The target was an RNA polymerase sigma factor 70 region 4 type 2 domain-containing protein.

Target sequence: MEITNADIKQFIRDVTSCGYYNRKIIGINNDLENIRNEMTGIKSLAPKNYVIENKRPFSLQKLNSLIVDEEKLIISRDYYQQRILEVDYYFSKLPLEIQEIMIKIYIVGMNHERTARIYHLDRSTLYRNINKEIKKILAEK

Starting minibinder sequence: MTQIWKMFLKVALEFGDNFDDFLEMLEGDPYYDYALKFYKKFKEKNGSFDEDDLDEFDFDFDD

Modelled complex:
């Protein structure tokens, strides 16, 4: 299958999206901490049989709901982790200079023409070099 | 530790004393969290980082 310009653009988006994936993982880890604390509180209530009123203080339904939510979050976190590792595997195959340029223009947002001049290139040659190297690593799949 | 993260930090080191400009460019971007963690560590070491020191900074996924 031939590597298209759309495939190259998608790879660049995947690289920039790794920051977003990491932010999702951090949020999931915070949510997991909160769920696990809530589960600990519910389990602490379960051993107590000194309920002046009914057996309502311990909710098996709530605990089961938290367990299901925890599992879904773990699966979601694993998904984002795998997305990052896959993108990084291919990124690491790029020449180091291309890696630097991609970080500078696509993540940091440095001026493209000014960045090209640092590497003694014009802007169109910079893009052509980046796209060529991305095409090579994607074709090796 | 990912190569994307290593390269991002290498680029951050090029800013040196202008690191505030680097952070300003990233404001609102998810990569800002990486830059801020690095900046705090960089100041703790009084700016004595080189590329070999980057292997000690693994901020990926809060490990």
């Amino acid at each position: 299958m031939e590597i298209t310009n759309a495939d190259i653009k998608q790879f660049i988006r995947d690289v920039t999206s790794c920051g977003y994936y990491n932010r999702k993982i951090i949020g999931i880890n915070n949510d997991l901490e909160n769920i696990r604390n809530e589960m600990t509180g519910i389990k602490s209530l379960a051993p107590k049989n000194y309920v002046i009123e009914n057996k309502r203080p311990f909710s098996l339904q709530k605990l089961n709901s938290l367990i299901v939510d925890e599992e879904k979050l773990i699966i979601s976190r694993d998904y984002y982790q795998q997305r990052i590792l896959e993108v990084d595997y291919y990124f690491s195959k790029l020449p180091l200079e291309i890696q630097e340029i991609m970080i500078k223009i696509y993540i940091v947002g440095m001026n493209h023409e000014r960045t090209a001049r640092i590497y003694h290139l014009d802007r169109s040659t910079l893009y052509r070099n980046i796209n060529k190297e991305i095409k090579k690593i994607l074709a090796e799949k | 530790m990912t190569q994307i993260w290593k390269m991002f930090l290498k680029v951050a080191l090029e800013f040196g004393d202008n690191f505030d400009d680097f952070l300003e460019m990233l404001e609102g971007d998810p990569y800002y969290d990486y830059a801020l963690k690095f900046y705090k560590k960089f100041k703790e070491k009084n700016g004595s980082f080189d590329e070999d020191d980057l292997d000690e900074f693994d901020f990926d996924f809060d490990d």

All structures and binding effects described here were predicted by computation, not measured in a laboratory.

In trial 1, the model suggested that F22Y with F61T left affinity far lower than in the starting design. Binder F22, in helix 2, had rested against target V108, and loop residue F61 against target I25 and I84. The variant could not be placed reliably, perhaps because both mutations brought hydroxyls to hydrophobic surfaces.

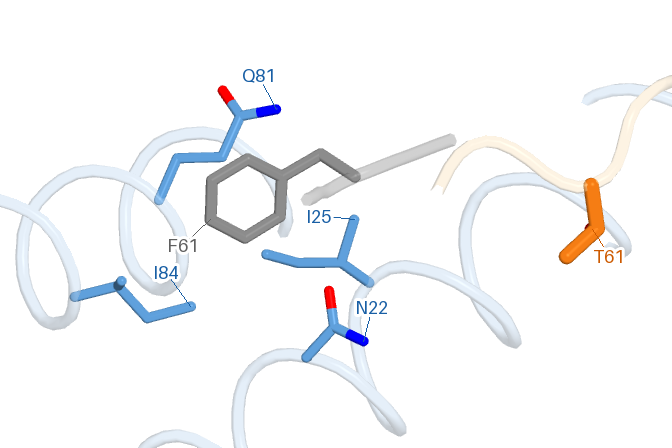
F61T overlaid on the earlier pose near target I25 and I84, with the old side chain gray, the new one orange and target residues blue. The close-ups each come from a single predicted structure, whose polar contacts are dashed; only those that persist from model to model count as bonds in the text.

Introduced into the binder in trial 2, E14R and F22Y gave a severely compromised predicted affinity. Binder E14, in helix 1, had formed a salt bridge with target K104 while lying near the like-charged E100. Arginine may have traded one repulsion for another, but no dependable complex emerged to show it.

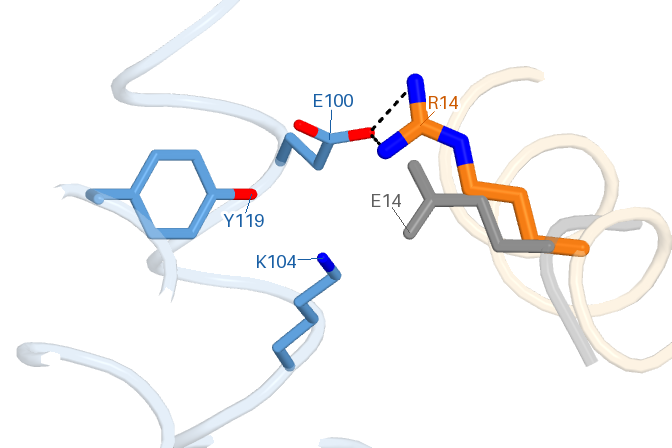
E14R with target E100, K104 and Y119.

The thing to know about M7L with E14D, in trial 3, was that the pair weakened the modelled interaction. In helix 1, leucine kept methionine's contacts with target Q99 and I103, and exchanged E100 for F91 and L96. Aspartate lost the salt bridge to target K104, probably for lack of reach.

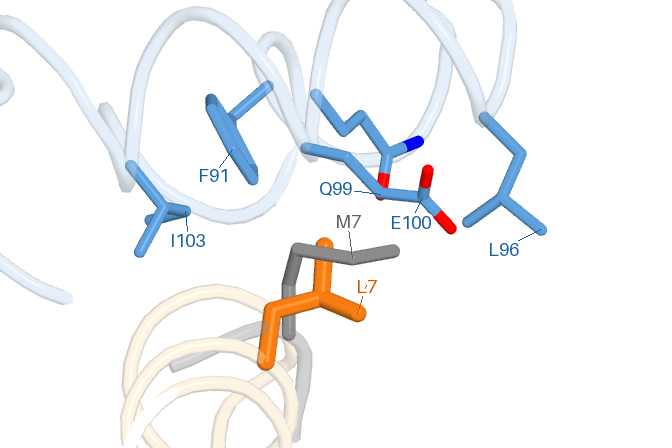
M7L among target F91, L96, Q99, E100 and I103.

In trial 4, the variant with F8W, L26Y, G28E and Y31H was predicted to be a far worse binder than the current lead, still the starting design. Binder F8 had lain against target I103 and I107, and binder Y31 against target T16, G19 and I107; the other two positions had made little or no contact. Larger rings may have crowded the site, though the binding mode was unresolved.

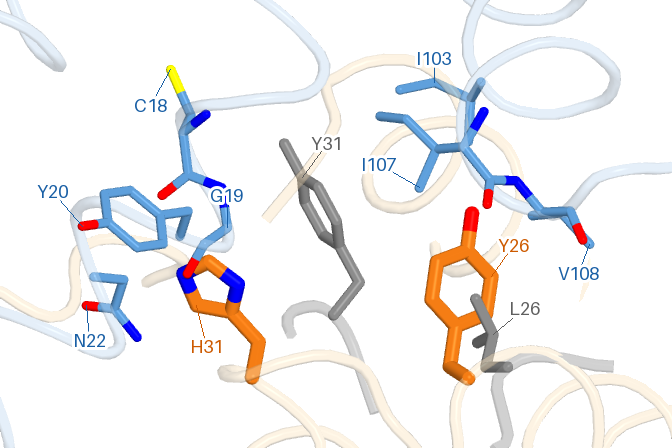
Y31H and L26Y overlaid on the earlier pose near target G19, I107 and V108.

For trial 5, the model suggested that M7L, F8W, D29L and Y34K left affinity much lower. Binder M7 and F8 had shared target I103, binder Y34 had hydrogen-bonded to target N22, and binder D29 had only grazed the surface. Without a trustworthy structure, no single mutation could be blamed.

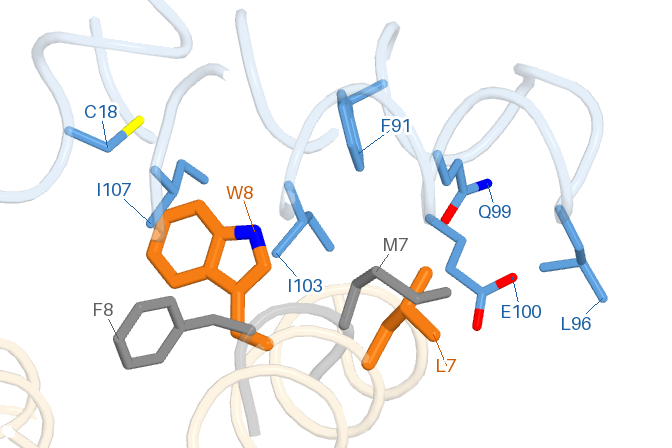
M7L and F8W with target F91, Q99, I103 and I107.

Introduced in trial 6, D29N and Y31F improved the predicted affinity, and both passed into the current lead. In the binder's loop, N29 hydrogen-bonded to the backbone of target I107 and, through its own backbone, to target R23. Asparagine can donate a side-chain hydrogen bond where aspartate cannot, which may have helped. In helix 3, binder F31 gave up tyrosine's bond to the target V15 backbone and its contact with T16, but stayed against target G19 and I107.

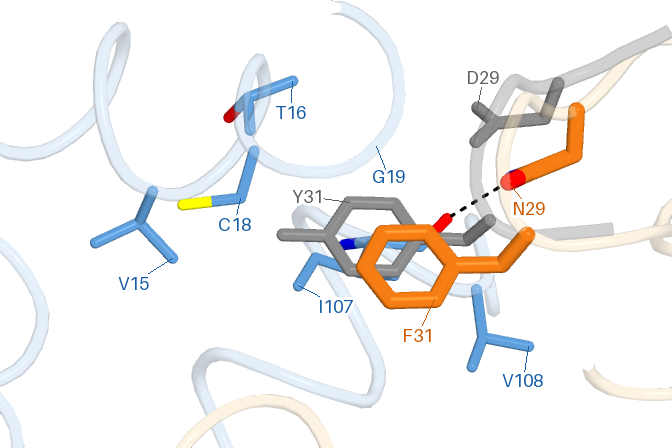
Y31F and D29N with target V15, T16, G19 and I107.

The point about Q3E with the reversion F31Y, in trial 7, was that they weakened the predicted interaction. Tyrosine regained its bond to the target V15 backbone and added one to G19. Glutamate, in helix 1, kept the backbone bond to target D88 but lost glutamine's contacts with target F91 and Q99. A neutral amide may suit this spot beside an aspartate better, although the two mutations were not separated.

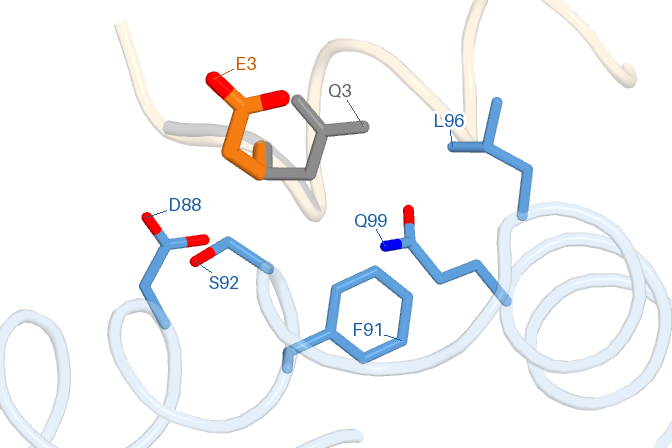
Q3E with target D88, F91, S92 and Q99.

In trial 8, the Q3N, I4V, M7N and F8I variant was computed to bind far worse than the current lead. These helix 1 residues had covered a strip of the target including D88, F91, Q99, I103 and I107. Every replacement was smaller and plausibly left that strip underfilled, but the model found no convincing arrangement.

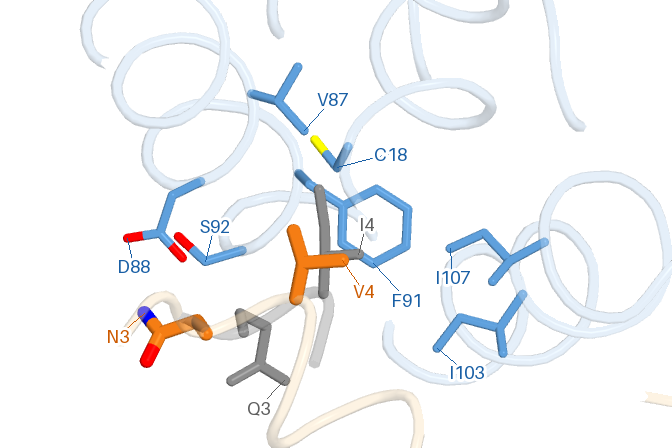
I4V and Q3N with target C18, D88, F91 and S92.

In trial 9, the model put affinity far lower with L26F and D62T. In helix 2, phenylalanine touched target V108 as leucine had. In the binder's tail, threonine replaced a salt bridge to target R77 with packing against target N29, and neighbouring binder F61 lost target I84 and L85. A loosened tail was one possible cause.

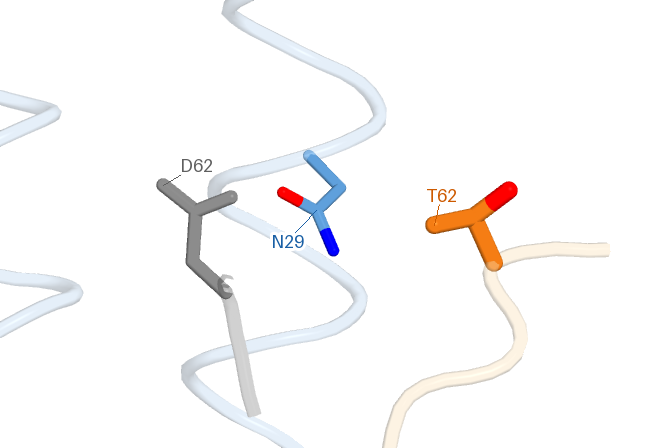
D62T beside target N29, with the earlier binder overlaid on the new pose.

Introduced together in trial 10, F8Y and F61I badly compromised the computed affinity. Binder Y8 retained target I103 and I107 but lost V108. Binder F61 had spanned target I25, Q81, I84 and L85, whereas isoleucine reached only Q81, and binder W5 also came away from the target. Reduced hydrophobic burial was a likely explanation.

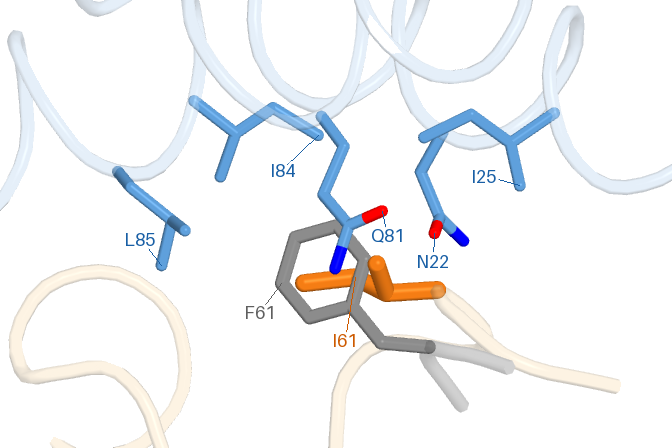
F61I with target I25, Q81, I84 and L85.

The thing to know about W5N, E14Q, F61Y and D62F, in trial 11, was that they strengthened the predicted interaction, so all four joined the current lead. Binder N5 made no lasting contact, but binder F62 took over the tryptophan's place on target C18, N22 and I84, giving up aspartate's salt bridge to R77. Binder Y61 moved to target G19 and N22, hydrogen-bonding with both. Binder Q14 bonded to target E100 and K104, presumably escaping the repulsion that glutamate had faced. The gain could be assigned only to the set.

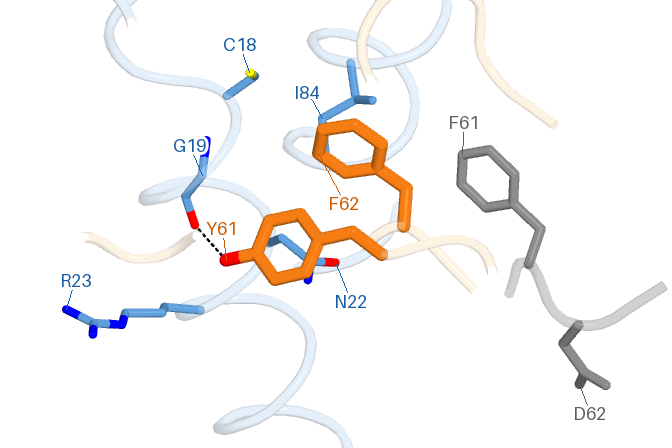
F61Y and D62F near target C18, G19, N22 and I84, with the earlier binder overlaid on the new pose.

In trial 12, the Q3L, I4F, K10H and Q14K variant was a far worse predicted binder than the current lead. Leucine could not reproduce binder Q3's hydrogen bond to target Q99, and phenylalanine may have overfilled binder I4's site by target C18, D88 and F91. Lysine at position 14 risked repelling target K104, while binder K10 had been peripheral. The variant's geometry was too uncertain to test these readings.

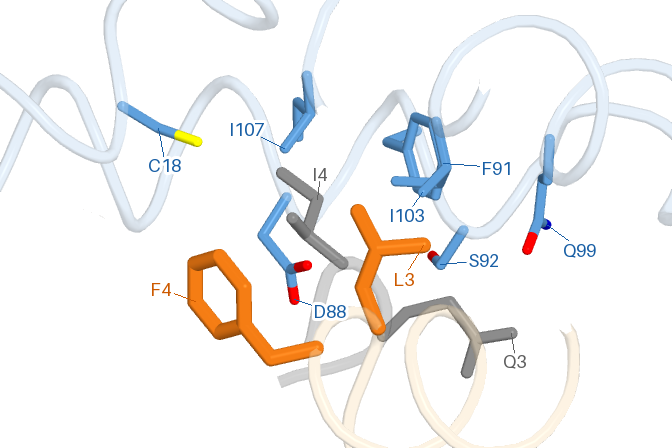
Q3L and I4F overlaid on the earlier pose near target C18, D88, F91 and Q99.

For trial 13, the model suggested that V11W, Q14K, F15V and F31I sharply lowered affinity. Binder V11 had fitted against target I103 and K104, where tryptophan may have been too bulky. The mutations also removed the amide at position 14 and the rings that had met target M110 and target C18, G19 and I107. No reliable complex was obtained.

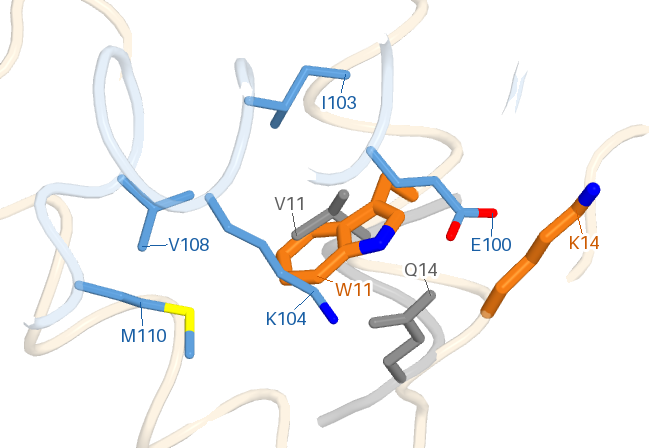
V11W and Q14K with target E100, I103, K104 and M110.

Introduced in trial 14, F8L and L26M reduced the expected affinity. Methionine preserved the contact with target V108, but binder L8 held only target I103, where phenylalanine had also reached I107 and V108. Binder Y61 lost target N22 as well. Leucine appeared too small to span the hydrophobic patch.

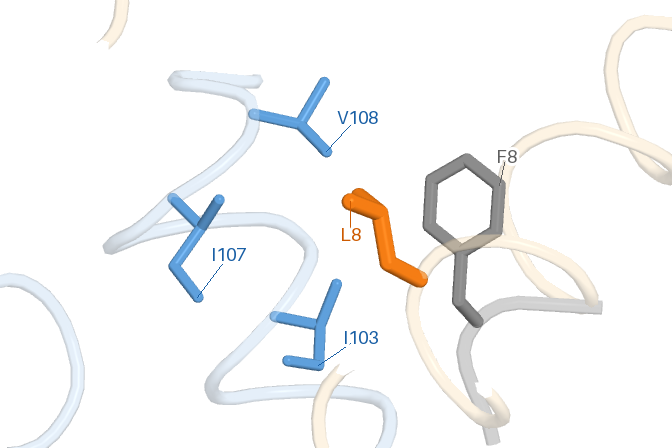
F8L with target I103, I107 and V108.

What mattered about M7Q with F8L, in trial 15, was that they weakened the modelled interaction. Binder Q7 kept target Q99 and I103 but lost E100, and binder L8 again reached only target I103. The repeated loss pointed to the missing ring, although F8L was never tried alone.

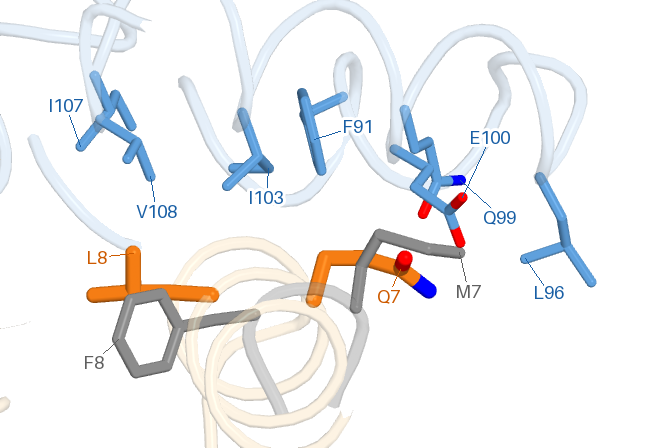
M7Q and F8L with target Q99, E100, I103, I107 and V108.

In trial 16, the Q3N, K10E, Q14I and Y61M variant was predicted to bind far worse than the current lead. Isoleucine and methionine lacked the groups that had bonded to target E100, K104 and the G19 backbone. Asparagine may have fallen short of target Q99, and glutamate may have repelled target E100, but the binder's placement remained undetermined.

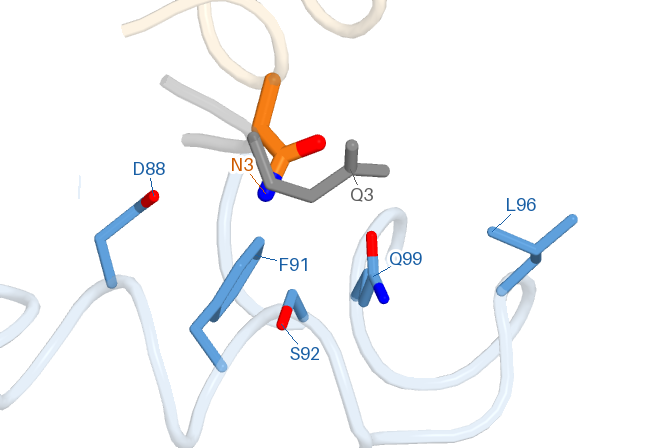
Q3N overlaid on the earlier pose near target D88, F91, S92 and Q99.

In trial 17, the model suggested that I4A and F62I left affinity far lower. Binder I4 had nestled against target C18, D88 and F91, and binder F62 against target C18, N22 and I84. Shrinking both probably uncovered the surface around target C18, though there was no credible structure to confirm it.

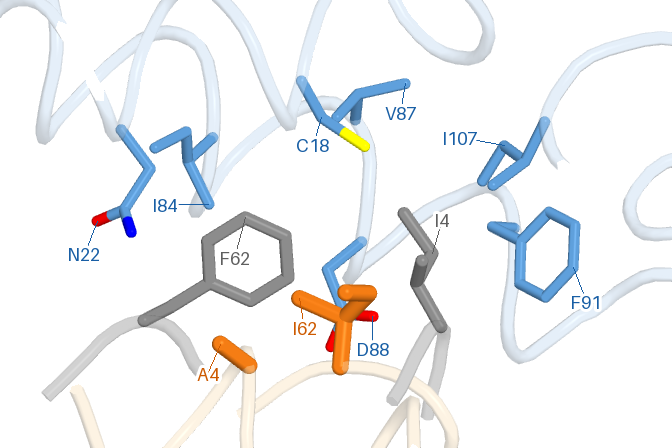
I4A and F62I overlaid on the earlier pose near target C18, N22, I84, D88 and F91.

The best design was the one from trial 11, carrying W5N, E14Q, D29N, Y31F, F61Y and D62F. It was predicted to bind far better than the starting design, with a confidently modelled interface.

Final sequence: MTQINKMFLKVALQFGDNFDDFLEMLEGNPFYDYALKFYKKFKEKNGSFDEDDLDEFDFDYFD

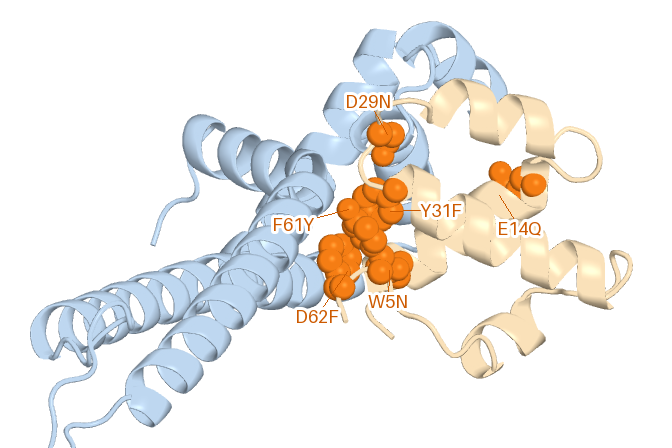
The whole final complex, with the target pale blue, the binder pale orange and the side chains that differ from the start as orange spheres.

The predictions favored a binder whose helix 1 carried much of the interface: Q3 and I4 at target D88 and F91, M7 and a compact V11 along target I103, and F8 across target I103, I107 and V108. They favored neutral amides at binder position 14, between target E100 and K104, and at position 29, beside the target I107 backbone. Hydrophobic binder residues F22, M25 and L26 surrounded target V108, while aromatic rings at binder positions 31, 61 and 62 together covered target C18, G19, N22 and I84.

The changes to avoid, by these predictions, were replacing binder Q3, I4, M7, F8, F22 or L26, placing a positive charge at position 14, and removing the rings at 31, 61 or 62. Every trial combined mutations, so each preference for a single position remained an inference.